# Reading a nanobody's interface with a PemK/MazF toxin

An arginine sits on a strand of the target, a bacterial type II toxin-antitoxin toxin of the PemK/MazF family, where two loops of a nanobody binder meet it. The structures here are generated by models, and every effect on binding is predicted from them, not measured.

Target sequence: MNRGEVWWAQLPGLKGRRPVLLLTRTAVIGYRTSVTVAPLTRTIREIRSHVRLGANDGVPKESAVNLDDLQTIAKKRLVRHVTTLSRSRMQQVDEAIRFALALPPFQKDAP

Starting nanobody: EVQLVESGGGVVQPGGSLRLSCAASGFAISDDDMYWYRQAAGIERELIASIAINGEIAYVKSVKGRFTISRDNSENTMYLQMNSLRAEDTGLYYCAKRSFDNFDYRPRNPKSMDYWGQGTLVTVSS

This is the structural model for those sequences.
């Protein structure tokens, strides 16, 4: 279980299962009972806080990761692995998180 | 060749009890989320109870405290114990599931289910 994996999560009550993107840094996942995730949505919008996913990402229907809706859930709610996002896709996710949380841009010294 | 077969419906007096069964074949019932729906005449199917792959159970408010969902993995069967039955509980009761390959994640919507049983009729009459 690593950061950047998409899992089916069983949400509380009758909300049902929904794909979520695992965002907790990999180094601590094994020690925690809870993780931070962002849900996938079938409502596709052209919003900087969303990252669009499709078949090339291992998501059989077009979806978007909603970084405006960061959640902490019990790790046991992750019931089935769906896919692992590429490094390039996770760079887009990181940028969407920075936008969603009004964080300053990442400063890098080289490309 | 997924099949779901409900049984245990019948006629019962208000305040009575029934136990419904959902026998599954073509998959292991422990490997997926399972759902109970009901349908009164002239109304769309409504979700009433669920048991998730991780064993977590949920109910709608109208049945919470009166109905108990369970499963027996060795019998590959889900159950619904219905107590304190009321006239408004009258209807056709279905078990349902969807495939993990089905990326329509709207589980309260009956159209998101891939497999249904034939239903079993529960009549609560005075």
């Amino acid at each position: 279980m690593n950061r950047g994996e998409v899992w089916w999560a069983q949400l509380p009550g009758l909300k049902g299962r929904r794909p979520v993107l695992l965002l907790t840094r990999t180094a601590v996942i094994g020690y925690r009972t809870s993780v931070t995730v962002a849900p996938l949505t079938r409502t596709i919008r052209e919003i900087r806080s969303h990252v669009r996913l499709g078949a090339n990402d291992g998501v059989p229907k077009e979806s978007a990761v909603n970084l405006d809706d960061l959640q902490t859930i019990a790790k046991k709610r992750l019931v089935r692995h769906v896919t692992t996002l590429s490094r390039s896709r996770m760079q887009q996710v990181d940028e969407a998180i920075r936008f969603a949380l009004a964080l300053p841009p990442f400063q890098k010294d080289a490309p | 060749e997924v099949q779901l077969v409900e049984s245990g419906g019948g006629v019962v007096q208000p305040g009575g009890s029934l136990r419904l069964s959902c026998a599954a074949s073509g998959f292991a019932i422990s490997d997926d989320d399972m759902y109970w729906y009901r349908q009164a005449a002239g109304i769309e199917r409504e979700l009433i109870a669920s048991i998730a792959i991780n064993g977590e159970i949920a109910y709608v408010k109208s049945v919470k405290g009166r109905f108990t969902i369970s499963r027996d993995n060795s019998e590959n069967t889900m159950y619904l114990q219905m107590n304190s039955l009321r006239a408004e509980d009258t209807g056709l009761y279905y078990c349902a599931k969807r495939s993990f390959d089905n990326f329509d994640y709207r589980p309260r919507n009956p159209k998101s289910m891939d497999y249904w049983g034939q239903g079993t009729l529960v009549t609560v009459s005075s």

That arginine is the target's Arg17. Every swap is in the binder, whose numbering is sequential rather than by an antibody scheme.

## 1. Ala58Arg

Ala58 in CDR2 rests against target Gly13 and Leu14, so what happens with arginine there? The swap is predicted to be deleterious. No reliable pose emerges, perhaps because a long, charged side chain fits poorly against this loop.

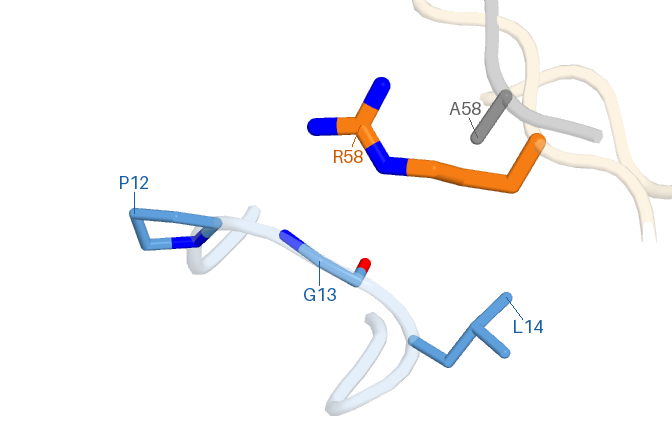
Ala58Arg beside target Pro12, Gly13 and Leu14, with the old side chain gray, the new orange and the target blue. In every panel, a dashed line is a polar contact in that particular model; the description keeps to bonds found in a majority of the models.

## 2. Asn102Pro

What does proline do in place of CDR3's Asn102, which only grazes target Trp8? It is predicted to be deleterious. The binder cannot be placed with confidence; proline may restrict the loop's backbone.

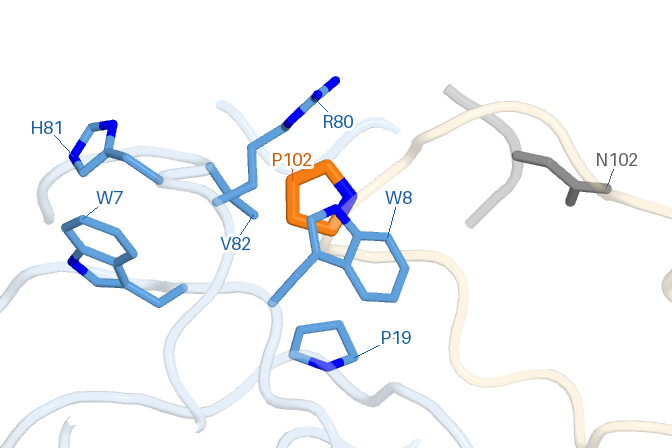
Asn102Pro laid onto the earlier design's pose, near target Trp8, Pro19 and Arg80.

## 3. Asn54Leu

Asn54 in CDR2 scarcely reaches target Gln10 and Arg77. How does leucine compare? The swap is predicted to be beneficial and is carried forward. Leu54 packs against target Gln10 and Val79 and makes a backbone hydrogen bond to Gln10, which also bonds to binder Glu56. A nonpolar side chain probably suits the valine.

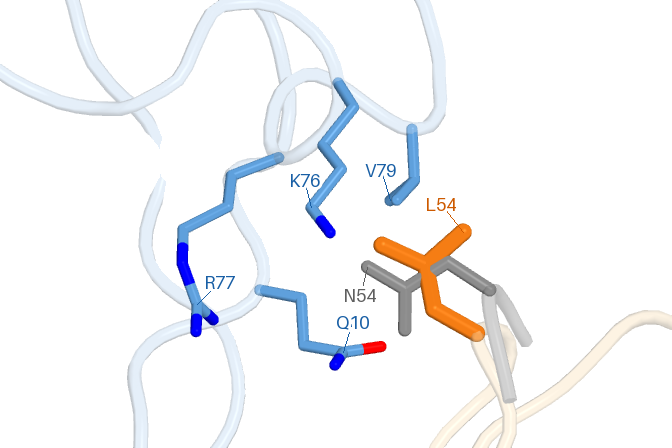
Asn54Leu with target Gln10, Lys76, Arg77 and Val79.

## 4. Tyr35Asn/Leu54Gln

Suppose that leucine on target Gln10 and Val79 becomes glutamine, while CDR1's Tyr35, brushing target Gly16, becomes asparagine? The predicted effect is deleterious. Gln54 keeps only the Gln10 packing, and Asn35 finds no steady partner. Lost nonpolar contact may matter, but either swap could be responsible.

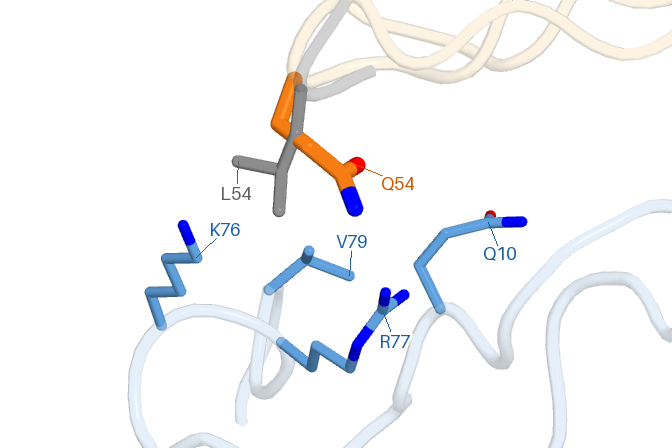
Leu54Gln with target Gln10, Lys76, Arg77 and Val79.

## 5. Asp33Asn/Ala52Asn

CDR1's Asp33 forms a salt bridge with target Arg17, and CDR2's Ala52 lies against target Gln10. What if both become asparagine? This mutant is predicted to be strongly beneficial and becomes the best design so far. Asn33 hydrogen-bonds to Gln10 and Asn52 packs against it, while binder Leu54 and Glu56 lose their bonds to it. Amides may suit this glutamine, though neither swap can be credited alone.

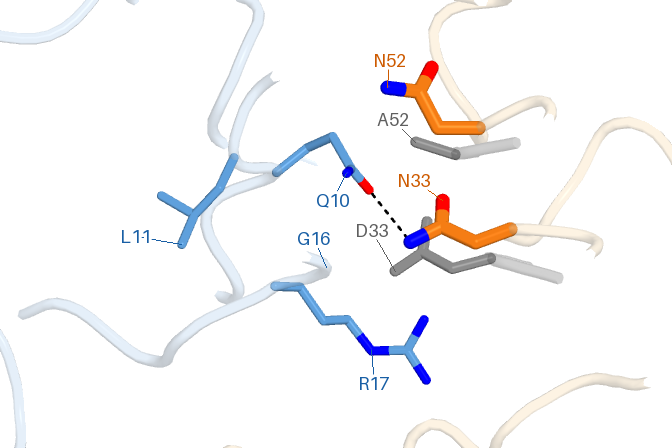
Asp33Asn/Ala52Asn with target Gln10, Leu11, Gly16 and Arg17.

## 6. Glu56Trp/Phe103Gln

Glu56 in CDR2 pairs with target Arg77, while CDR3's Phe103 lies among target Trp8, Pro19, Val59, Pro60, Lys61 and Val82. How do tryptophan and glutamine, respectively, fare? Together they are predicted to be strongly deleterious, and the pose becomes uncertain. Removing a salt bridge, an aromatic anchor or both could explain it.

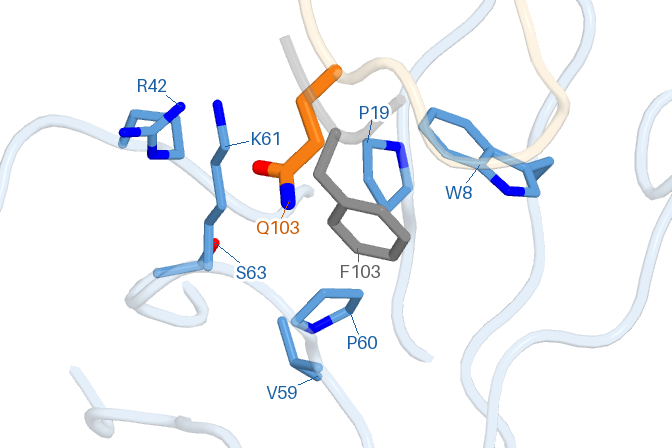
Phe103Gln laid onto the earlier design's pose, near target Trp8, Pro19, Val59 and Pro60.

## 7. Arg98Gly

Arg98 in CDR3 makes a backbone hydrogen bond to target Arg17. What follows if it becomes glycine? The prediction is beneficial, and the swap is kept. Gly98 hardly touches Arg17, but binder Asn33 now bonds to that arginine, and binder Asp104 forms a salt bridge with target Arg42. Some aromatic packing in CDR3 shifts or is lost. Removing a positive charge beside Arg17 plausibly eases repulsion.

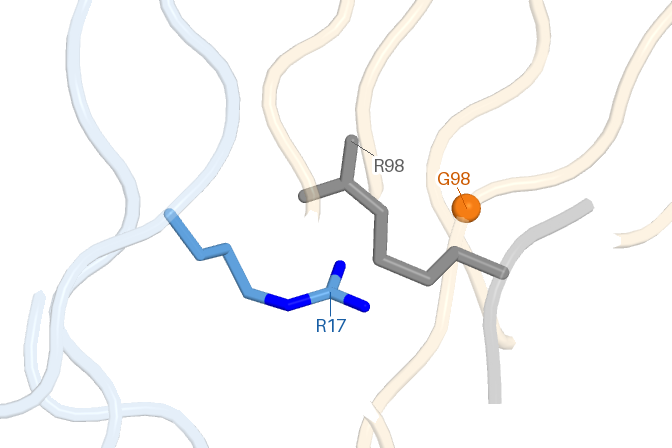
Arg98Gly with target Arg17.

## 8. Gly98Ser/Asn102Asp

Gly98 and Asn102 only skim target Arg17 and Trp8. What about serine at the first and aspartate at the second? The pair is predicted to be deleterious. Both remain marginal contacts. Elsewhere binder Phe103 gains packing, but Asn33 loses target Arg17 and Phe100 loses target Val79, suggesting an indirect effect through loop shape.

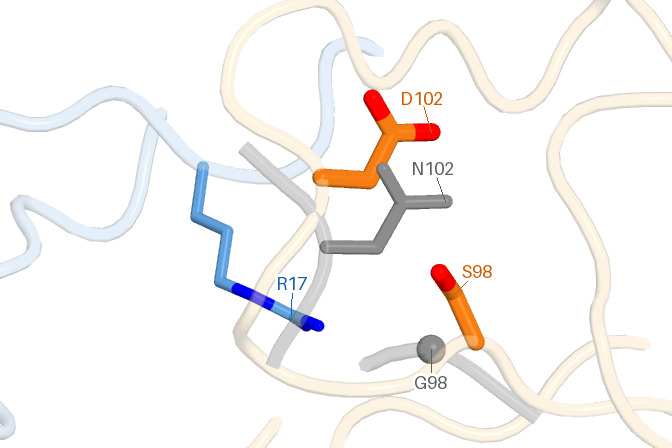
Gly98Ser/Asn102Asp with target Arg17.

## 9. Ser99Tyr/Arg108Tyr

In CDR3, Ser99 has a backbone hydrogen bond to target Arg17, and Arg108 just reaches target Leu14. What comes of making both tyrosine? The mutant is predicted to be strongly deleterious. The backbone bond survives and Tyr108 packs against Leu14, although binder Asn33 releases Arg17. These contacts do not explain so large an effect.

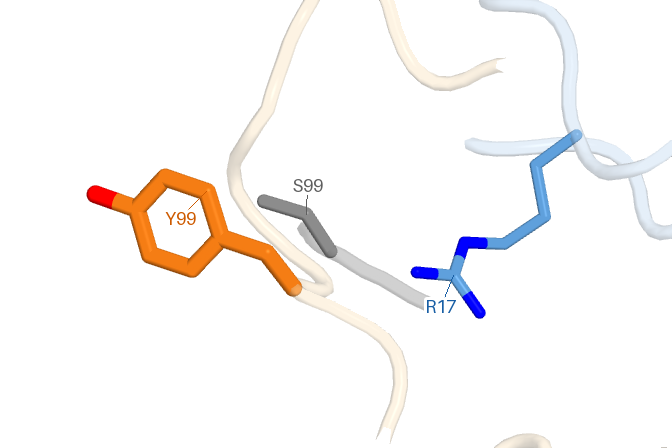
Ser99Tyr with target Arg17.

## 10. Asp32Glu/Asn52His

CDR1's Asp32 forms a salt bridge with target Arg17, and Asn52 sits against target Gln10. Where do glutamate and histidine, respectively, lead? They are predicted to be strongly deleterious, with no dependable pose. Both are larger and may crowd the target's strands, but their effects cannot be separated.

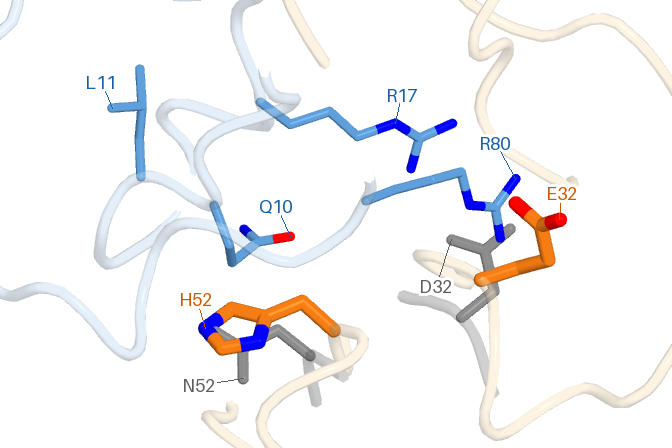
Asp32Glu/Asn52His with target Gln10, Leu11, Arg17 and Arg80.

## 11. Leu54Asn

Leu54 now contacts target Gln10, Arg77 and Val79. With its neighbours changed, how does a return to asparagine go? It is predicted to be strongly deleterious. Asn54 only brushes those residues and target Lys76. This single swap supports the inference that the patch prefers nonpolar packing.

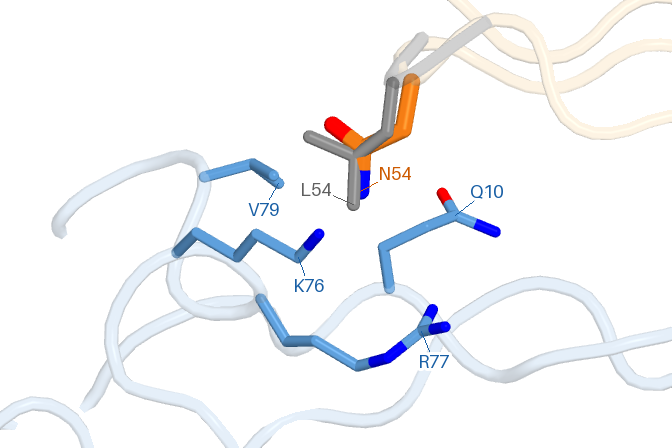
Leu54Asn with target Gln10, Lys76, Arg77 and Val79.

## 12. Ile53Asn

And asparagine next door, where Ile53 leans on target Gln10 and Val79? Again the predicted effect is strongly deleterious. Asn53 makes only glancing contact with both, probably because a polar amide replaces isoleucine's hydrocarbon surface poorly.

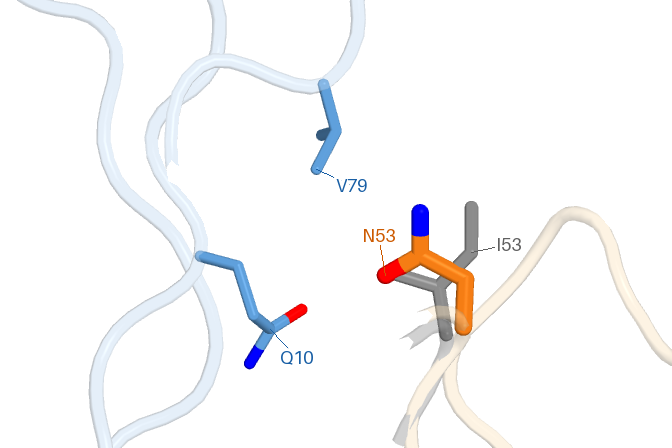
Ile53Asn with target Gln10 and Val79.

## 13. Ser99Gln

What does glutamine do at Ser99, with its backbone bond to target Arg17? The swap is predicted to be neutral and is not kept. The bond persists, presumably because it does not depend on the serine side chain.

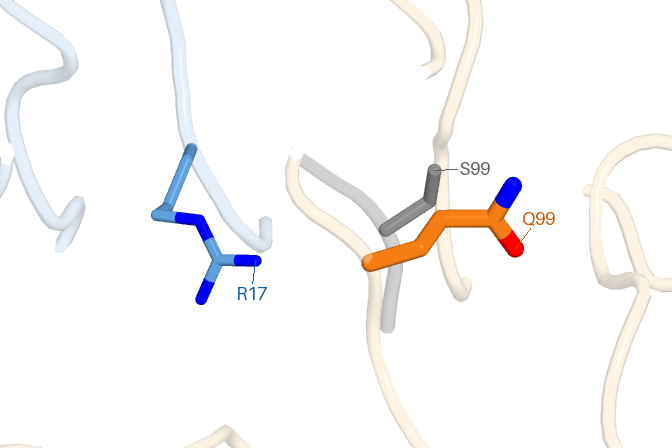
Ser99Gln with target Arg17.

## 14. Ile53Phe

How does phenylalanine compare with Ile53 against target Gln10 and Val79? It is predicted to be strongly deleterious. Phe53 keeps Val79 but loses Gln10, and the binder drops hydrogen bonds to target Arg17 and Trp8. Shape seems to matter here as well as nonpolar character.

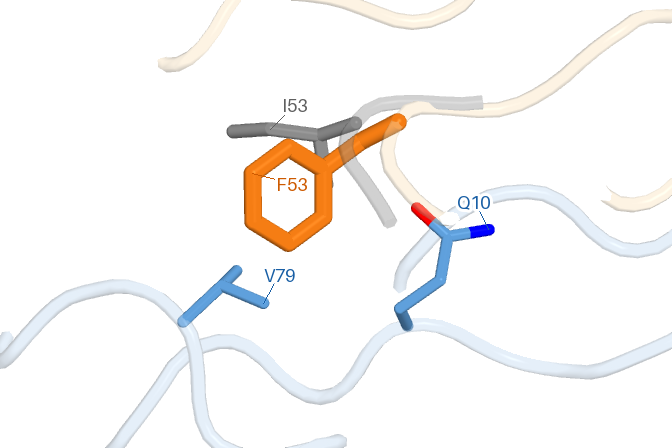
Ile53Phe with target Gln10 and Val79.

## 15. Glu56Tyr

What if tyrosine replaces Glu56, the salt-bridge partner of target Arg77? The prediction is strongly deleterious, and no trustworthy pose results. Both mutants with an aromatic residue here fare badly, consistent with a need for negative charge or less bulk.

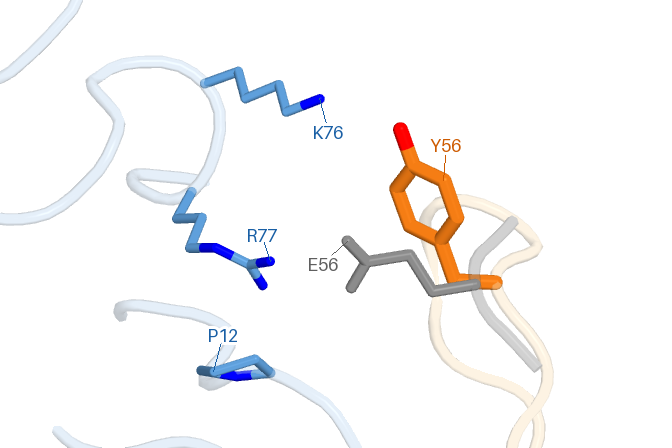
Glu56Tyr with target Pro12, Lys76 and Arg77.

## 16. Ser99Asp

Ser99 bonds through the backbone to positively charged target Arg17, so what does aspartate do there? It is predicted to be neutral, and serine stays. The backbone bond remains, with no new salt bridge. Binder Asn33 loses its bond to Arg17, suggesting that this loss alone need not be costly.

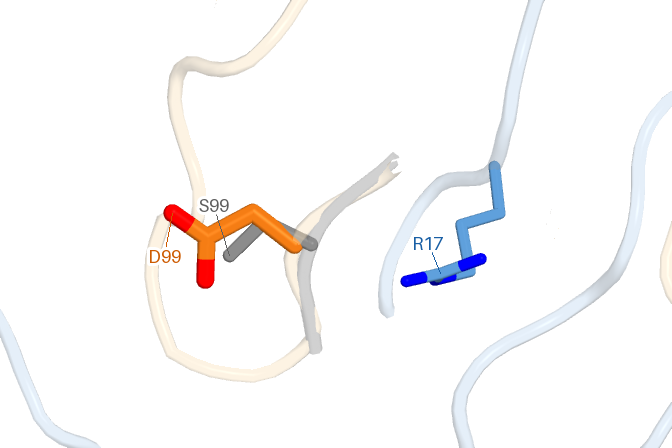
Ser99Asp with target Arg17.

## 17. Tyr105Trp

Tyr105 in CDR3 covers target Gly16 and Arg17. How does tryptophan's larger ring system fare? The swap is predicted to be deleterious. Trp105 retains only Gly16, perhaps because it cannot settle along the arginine.

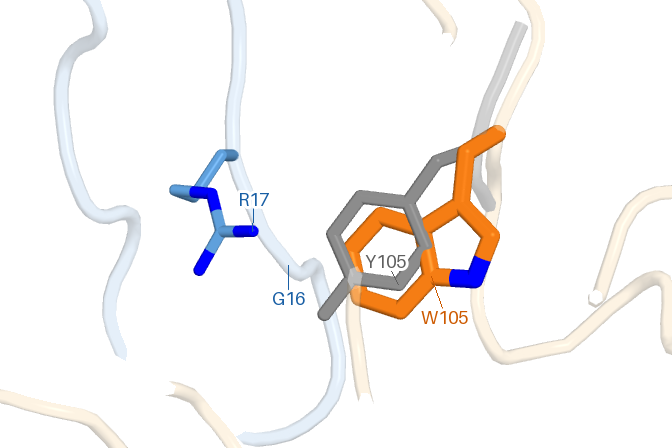
Tyr105Trp with target Gly16 and Arg17.

## What the target asks of a binder

The best design overall is the mutant from section 7, carrying Asp33Asn/Ala52Asn/Asn54Leu/Arg98Gly. Relative to the start, these swaps together are predicted to be strongly beneficial, and the interface is modelled with confidence.

Final nanobody: EVQLVESGGGVVQPGGSLRLSCAASGFAISDDNMYWYRQAAGIERELIASINILGEIAYVKSVKGRFTISRDNSENTMYLQMNSLRAEDTGLYYCAKGSFDNFDYRPRNPKSMDYWGQGTLVTVSS

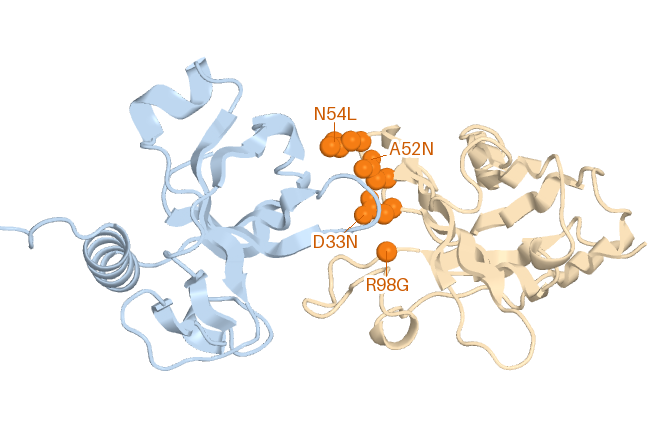
The final complex, target pale blue and binder pale orange, with side chains that differ from the start as orange spheres.

Around target Arg17, the predictions favor a binder with an acidic Asp32, a neutral Asn33 alongside Asn52 at target Gln10, and glycine rather than arginine at position 98. Position 99 bonds through the backbone and accepts serine, glutamine or aspartate.

In CDR2, they favor aliphatic Ile53 and Leu54 against target Gln10 and Val79, acidic Glu56 facing target Arg77, and small Ala58 beside target Gly13 and Leu14. In CDR3, the favored design lays aromatic Phe100 and Phe103 around target Trp8 and Tyr105 over target Gly16 and Arg17, while Asp104 pairs with target Arg42.

The predictions disfavor polar amides at binder positions 53 and 54, aromatic rings at 53 and 56, arginine at 58, proline at 102 and tryptophan at 105.